Client: My target is a flavin reductase from Micromonospora, possibly just one domain of it: MSRRPRPHQPMRPAWLCRNCAAPWPCAPAQLHLATEFYGHSVALAFYLAANMQDAVHDLYSLGVHPDPRALHARFLGWLSLTRRPHRYDVR

My starting nanobody, numbered sequentially along its chain, is: QVQLVESGGGLVQPGGRLRLSCAASGFTFRIYTMQWYRQSPGTERELVAAISPDGGKTDYGDSVKGRFTISRDNAKTTVYLEMNSLKPEDTATYYCSAGQVLDVYWGRGTQVTVSS

Structure prediction before any mutation:
């Protein structure tokens, strides 16, 4: 008898994965999100942007000035790797 | 040089209590979230507790809520984990960690064993 693995959810305000302790979204979280949002890439981008905004608010509450390029790369930069070639290549 | 040094682990009977400490140096402690994670052999690491830089917000793993308390002393650059009503399933290596959205540091861990 086994339990399902726990979801790879963020722990705020550090935004570490509650399971693997990697910076969220960790690799398992990215895979889960890409699967969950299959065919809905705009919705996924909005979801991640909302989480990034929450991280900005957490940093501001600490008196830390975020580097927006670093935050963008962390939360949104991996999305280019989830692009599916199902449509077709542009000639 | 960042250092996180855990202490206070050991062997304890079920129902017992322990207090872990983590002495921090080499970074601006007061702007980092401090947390404890734990790991048993063959399992994934899991969150035990986290505390915001000013101490105003805490978060706990579901299995330890109500039994464990995290606290911090920014003047001593030290974070604590008070563990009450300990159970055999709390047996693990406990790691102190300091996190800010873009930075994470880890201690070497301290062993906690709960056995009758």
């Amino acid at each position: 008898m086994s339990r399902r693995p726990r979801p790879h959810q963020p722990m705020r305000p550090a935004w570490l994965c509650r399971n693997c302790a990697a910076p969220w979204p960790c690799a398992p979280a990215q895979l889960h999100l890409a699967t969950e949002f299959y065919g809905h890439s705009v919705a996924l981008a909005f979801y991640l942007a909302a989480n990034m905004q929450d991280a900005v608010h957490d940093l501001y509450s600490l008196g830390v000035h975020p580097d927006p390029r670093a935050l963008h790369a962390r939360f949104l930069g991996w999305l280019s790797l989830t692009r599916r070639p199902h449509r077709y290549d542009v000639r | 040089q960042v250092q996180l040094v855990e202490s206070g682990g050991g062997l304890v009977q079920p129902g017992g209590r322990l207090r872990l400490s983590c002495a921090a140096s080499g970074f601006t402690f007061r702007i980092y979230t401090m947390q404890w994670y734990r790991q048993s052999p063959g399992t994934e690491r899991e969150l035990v507790a986290a505390i915001s830089p000013d101490g105003g917000k805490t978060d706990y793993g579901d299995s330890v809520k109500g039994r464990f308390t995290i606290s911090r002393d920014n003047a001593k650059t030290t974070v604590y984990l008070e563990m009450n009503s300990l159970k055999p399933e709390d047996t693990a290596t406990y790691y102190c960690s300091a996190g800010q959205v873009l930075d994470v540091y880890w201690g070497r861990g301290t062993q906690v064993t709960v056995s009758s």

How does it sit?

Consultant: Every structure and effect here is computed, with no binding measurements behind it. The binder's CDR1, CDR2 and framework cover the target loop from Met11 to Ala21. Binder Asp59 forms a salt bridge with target Arg18, while binder Tyr37, Leu47 and Tyr60 hydrogen-bond to that loop. CDR3 reaches across to target Leu59, Val64, Ala70 and Arg74.

Client: What about G99Q, V101E and L102Y in CDR3? Gly99 grazes target Ala14, Val101 touches Leu59 and bonds to Arg74 through backbone, and Leu102 meets Ala70.

Consultant: This variant is predicted to destabilize the complex greatly. No reliable pose emerges. Added bulk or the new charge may be responsible, but the swaps cannot be separated.

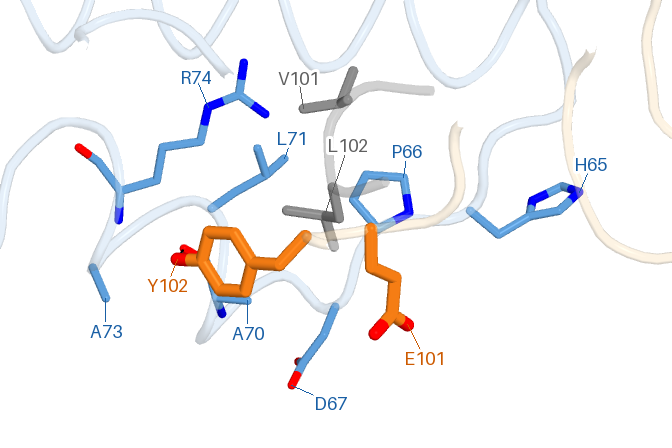
L102Y and V101E near target Pro66, Ala70 and Arg74, with old side chains gray, new ones orange and target residues blue. These views use one predicted model apiece and draw its polar contacts as dashes; only those that persist from model to model count as bonds in the text.

Client: And I31V, Q35L and V101W? Ile31 brushes target Leu62 and Val64, Gln35 lies against Met11 and Leu16, and Val101 against Leu59.

Consultant: Together they are predicted to destabilize the complex, and the binder's placement becomes uncertain. Tryptophan may crowd the site beside target Leu59, though either companion swap could contribute.

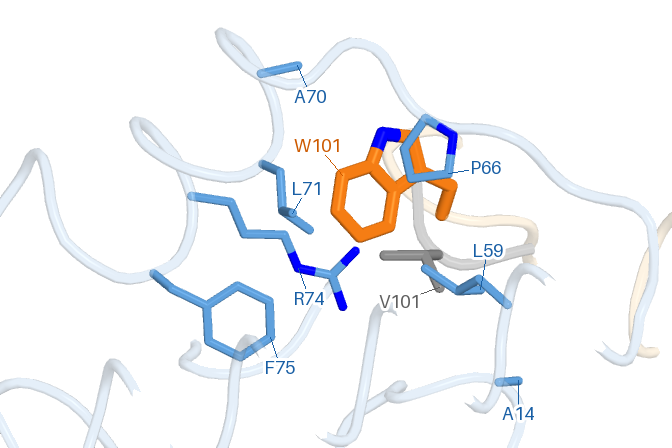
V101W among target Leu59, Leu71 and Arg74.

Client: What does Q100N do? Gln100 rests on target Leu59 and Val64.

Consultant: Predicted stability is essentially unchanged, so the starting design remains the current lead. The shorter amide keeps Leu59 but loses Val64. Binder Val101 gains target Trp15 and Ala55, while binder Leu102 leaves Ala70. These changes may cancel out.

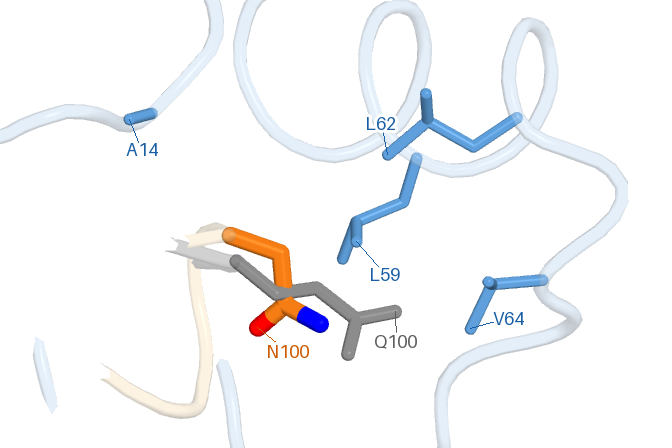
Q100N beside target Leu59 and Val64.

Client: How about G99Y alone, where glycine just reaches target Ala14?

Consultant: It is predicted to destabilize the complex severely, leaving no dependable pose. There is probably too little room for an aromatic ring against the target loop.

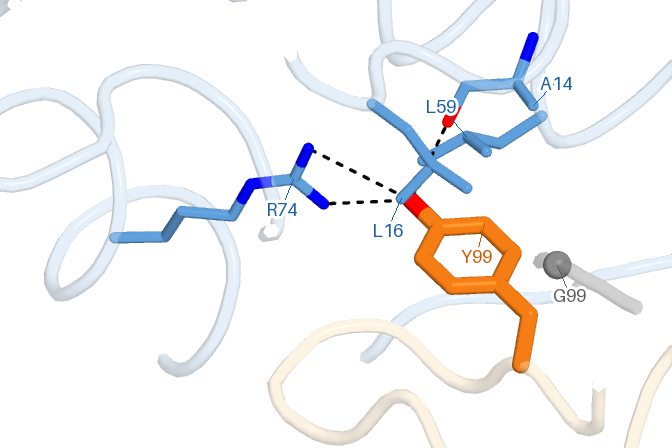
G99Y near target Ala14 and Leu16.

Client: Suppose I combine T33Y, P53Q and V104F. Thr33 sits on target Pro13 and Ala14, Pro53 on Leu62, and Val104 on Leu16.

Consultant: That combination is predicted to destabilize the complex greatly, with no convincing arrangement. All three side chains grow at existing contacts, so crowding is plausible, but no single swap can be blamed.

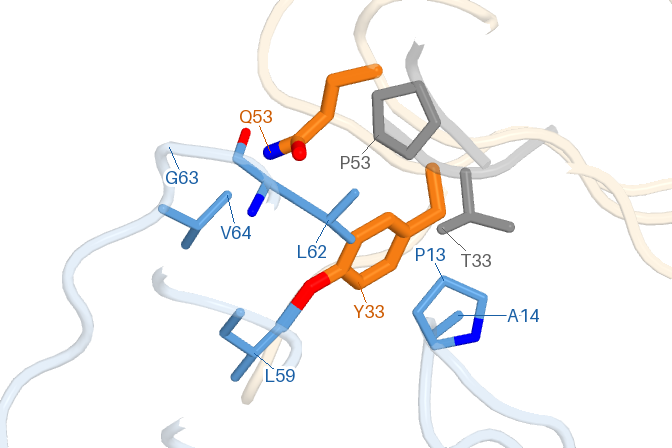
T33Y and P53Q near target Pro13, Ala14 and Leu62.

Client: What about T33E alone, at that same contact with target Pro13 and Ala14?

Consultant: It too is predicted to destabilize the complex sharply. Without a trustworthy pose, I can only infer that a longer, charged side chain fits poorly against these small nonpolar residues.

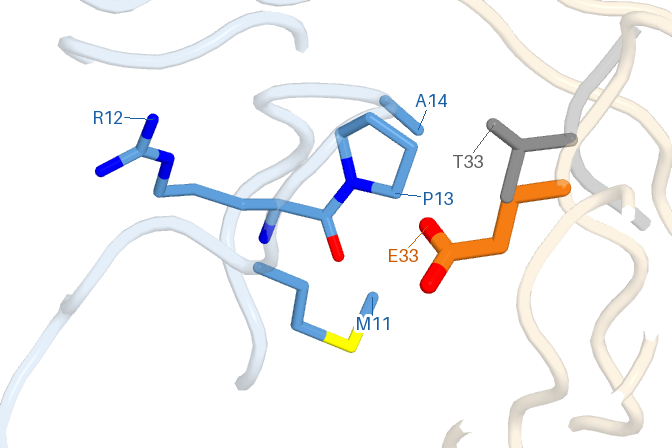
T33E beside target Pro13 and Ala14.

Client: Take Q100N, V101A and L102I. Gln100 and Val101 share target Leu59, Gln100 also meets Val64, and Leu102 touches Ala70.

Consultant: This variant is predicted to stabilize the complex and becomes the current lead. Asn100 retains Leu59. Ala101 touches target Trp15 and Leu59 and keeps the backbone bond to Arg74, while Ile102 moves onto Leu59 and Pro66. Binder Tyr37 and Leu47 lose, respectively, packing and a backbone bond with target Arg18. CDR3 may nestle better into this hydrophobic patch. Q100N alone was neutral, but the credit cannot be divided further.

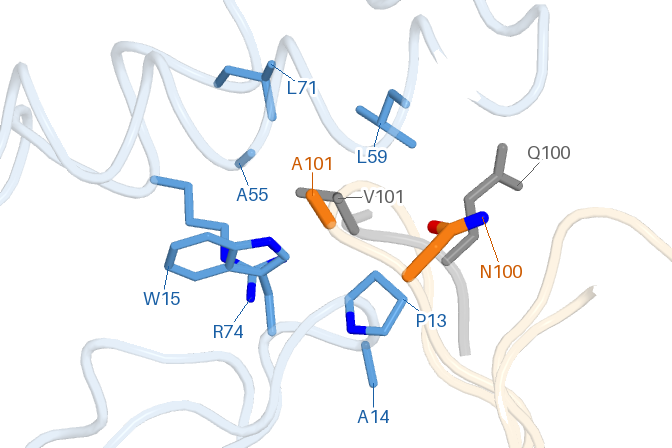
V101A and Q100N near target Trp15, Ala55, Leu59 and Arg74.

Client: From that lead, what about I31L, P53V and K57Q? Ile31 contacts target Val64, Pro53 contacts Leu62, and Lys57 skims Arg12.

Consultant: They are predicted to destabilize the complex substantially. Leu31 only brushes Leu62, Val53 keeps Leu62, and Gln57 has no lasting partner. Binder Thr33 loses target Ala14, although binder Leu47 regains its bond to Arg18. Looser CDR1 packing could contribute, but no swap is isolated.

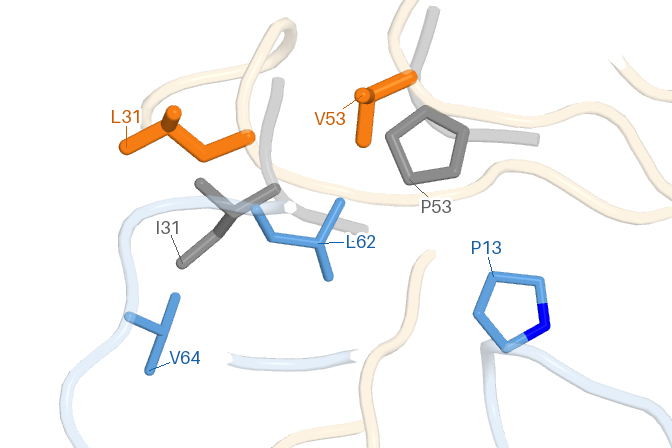
P53V and I31L near target Pro13, Leu62 and Val64.

Client: And I31L with G99A and N100K? The old residues meet target Val64, Ala14 (lightly) and Leu59, respectively.

Consultant: This set is predicted to destabilize the complex heavily, and no credible pose remains. Lysine's charge may be unwelcome beside target Leu59, but the result cannot be assigned to one swap.

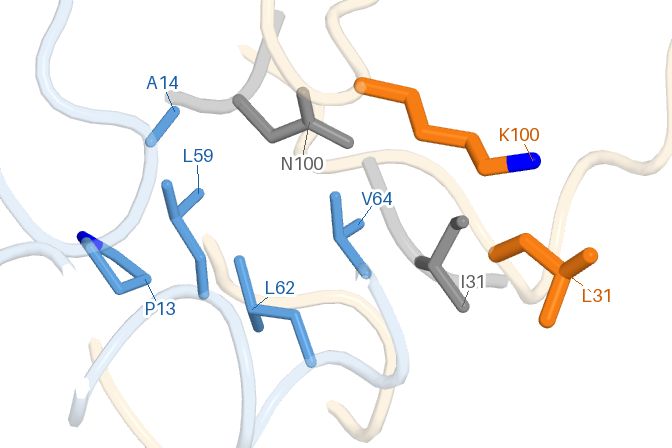
N100K and I31L near target Leu59, Leu62 and Val64.

Client: What happens with I102W? Ile102 lies against target Leu59 and Pro66.

Consultant: It is predicted to destabilize the complex greatly. The binder has no well-defined position, perhaps because the broad indole cannot fit where a compact, branched side chain does.

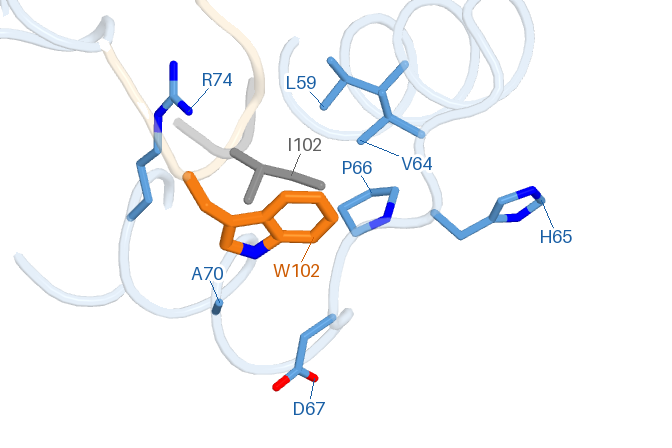
I102W near target Leu59, Pro66 and Ala70.

Client: And N100M, where asparagine touches target Leu59?

Consultant: Methionine here is predicted to destabilize the complex severely, again without a reliable pose. Length alone is an unlikely cause, since glutamine was tolerated earlier. The polar amide may matter, though the contacts do not show why.

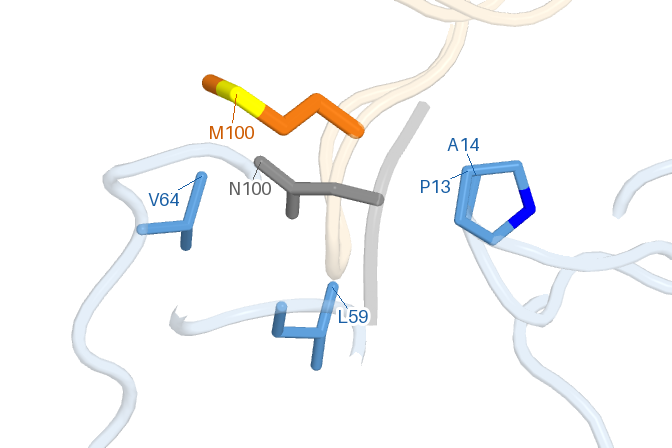
N100M beside target Leu59 and Val64.

Client: What about G99A by itself? Gly99 still only grazes target Ala14.

Consultant: That swap is predicted to stabilize the complex and is carried into the current lead. Ala99 packs against target Ala14 and Leu16, and binder Tyr37 gains contact with Leu16. A methyl group seems to fill a gap too small for tyrosine. Its earlier appearance with I31L and N100K shows how a combination can hide a useful swap.

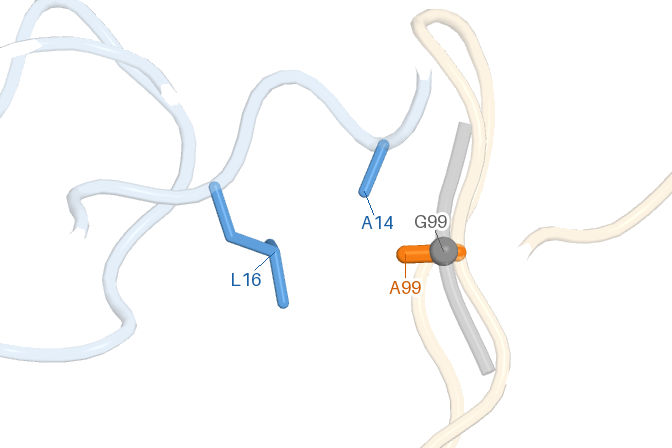
G99A beside target Ala14 and Leu16.

Client: How does T33S fare? Thr33 now rests on target Ala14.

Consultant: It is predicted to stabilize the complex, so the current lead takes it on. Ser33 keeps that contact and adds a hydrogen bond to Ala14's backbone. Binder Pro53 gains target Pro13, while binder Gln35 and Tyr37 lose Leu16. Dropping the methyl probably lets the hydroxyl approach the backbone, in a spot that seems too tight for glutamate.

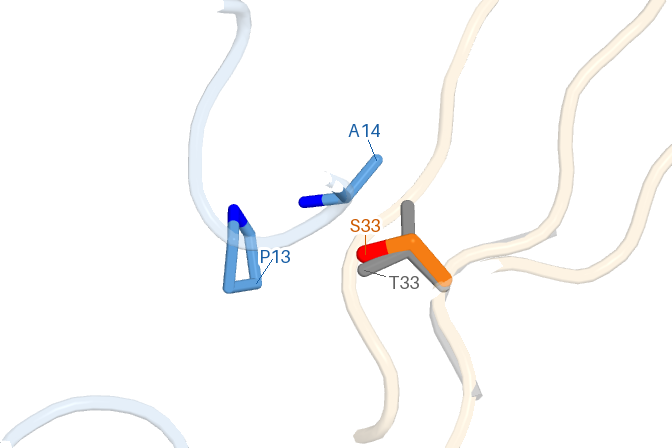
T33S beside target Pro13 and Ala14.

Client: What about D59A? Binder Asp59 makes the salt bridge with target Arg18.

Consultant: The swap is predicted to destabilize the complex greatly, and no dependable pose is found. Alanine cannot pair with arginine's charge, which suggests that the bridge anchors this side of the interface.

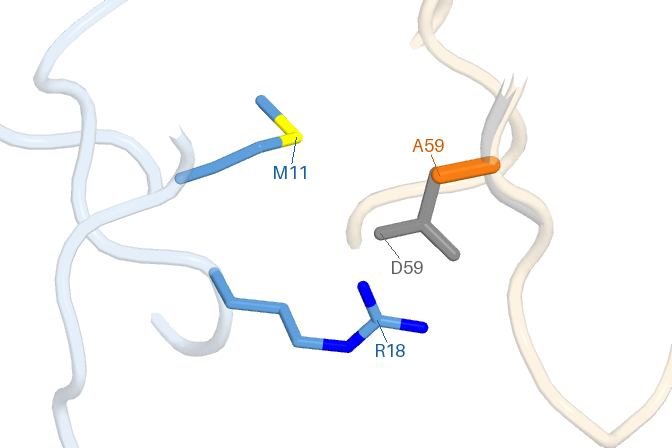
D59A, laid onto the earlier design's pose, near target Met11 and Arg18.

Client: And P53W? Pro53 touches target Pro13 and Leu62.

Consultant: This variant is predicted to destabilize the complex. Trp53 keeps both partners, and binder Ser52 gains Pro13, so the contacts do not explain the loss. Proline's rigidity may help shape CDR2.

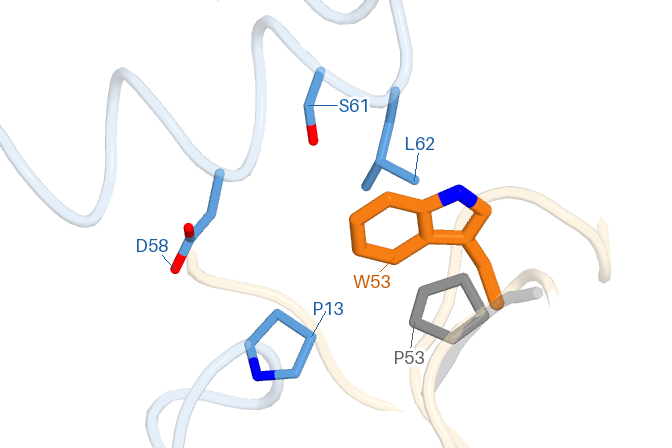
P53W near target Pro13 and Leu62.

Client: What does S97L do? Ser97 makes only glancing contact with target Leu16.

Consultant: It is predicted to destabilize the complex sharply, with no convincing pose. Leucine may be too bulky at the base of CDR3, so a light contact need not mean spare room.

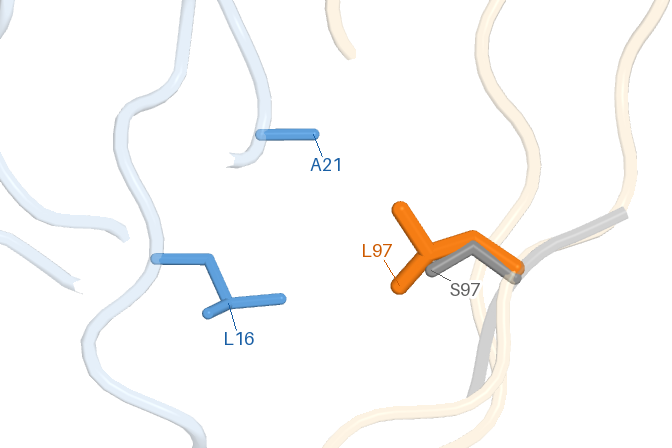
S97L near target Leu16 and Ala21.

Client: And I102Y, replacing the isoleucine on target Leu59 and Pro66?

Consultant: It is predicted to destabilize the complex, though less than tryptophan did. Tyr102 keeps both partners, adds target Asp67, Ala70 and Leu71, and hydrogen-bonds to Asp67's backbone. Those gains leave the outcome unexplained, though accommodating a ring may strain CDR3.

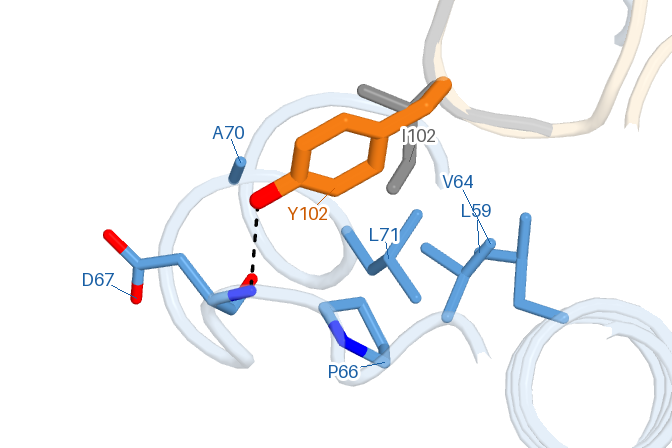
I102Y among target Leu59, Pro66, Asp67, Ala70 and Leu71.

Client: Which design comes out best overall?

Consultant: The one carrying T33S, G99A, Q100N, V101A and L102I. It is predicted to form a far more stable complex than the starting design, with a confidently modelled interface. Its sequence is: QVQLVESGGGLVQPGGRLRLSCAASGFTFRIYSMQWYRQSPGTERELVAAISPDGGKTDYGDSVKGRFTISRDNAKTTVYLEMNSLKPEDTATYYCSAANAIDVYWGRGTQVTVSS

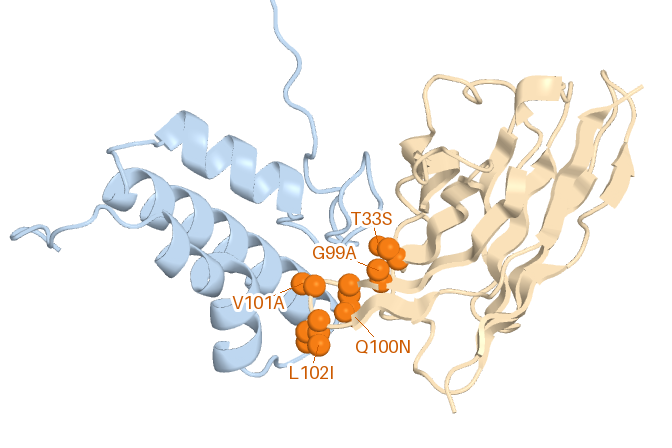
The whole final complex, with the target pale blue, the binder pale orange and side chains that differ from the start as orange spheres.

Client: So what does this target want from a binder?

Consultant: The predictions favor compact side chains that fit closely. Along the target loop, they favor binder Asp59 paired with Arg18, Ser33 bonding to Ala14's backbone, and Ala99 against Ala14 and Leu16. Binder Tyr37 and Tyr60 supply further hydrogen bonds to that loop.

At the hydrophobic patch around target Leu59, they favor an amide at binder position 100, together with Ala101 and Ile102. Ala101 reaches target Trp15 and Ala55 and preserves the backbone bond to Arg74. Binder Ile31 and Pro53 cover target Leu62, and Ser97 is best left small.

They disfavor removing the acid at binder position 59, and placing glutamate at 33, leucine at 97, methionine at 100, or the aromatic rings tried at 53, 99 and 102. Extra contacts alone do not assure a better predicted complex.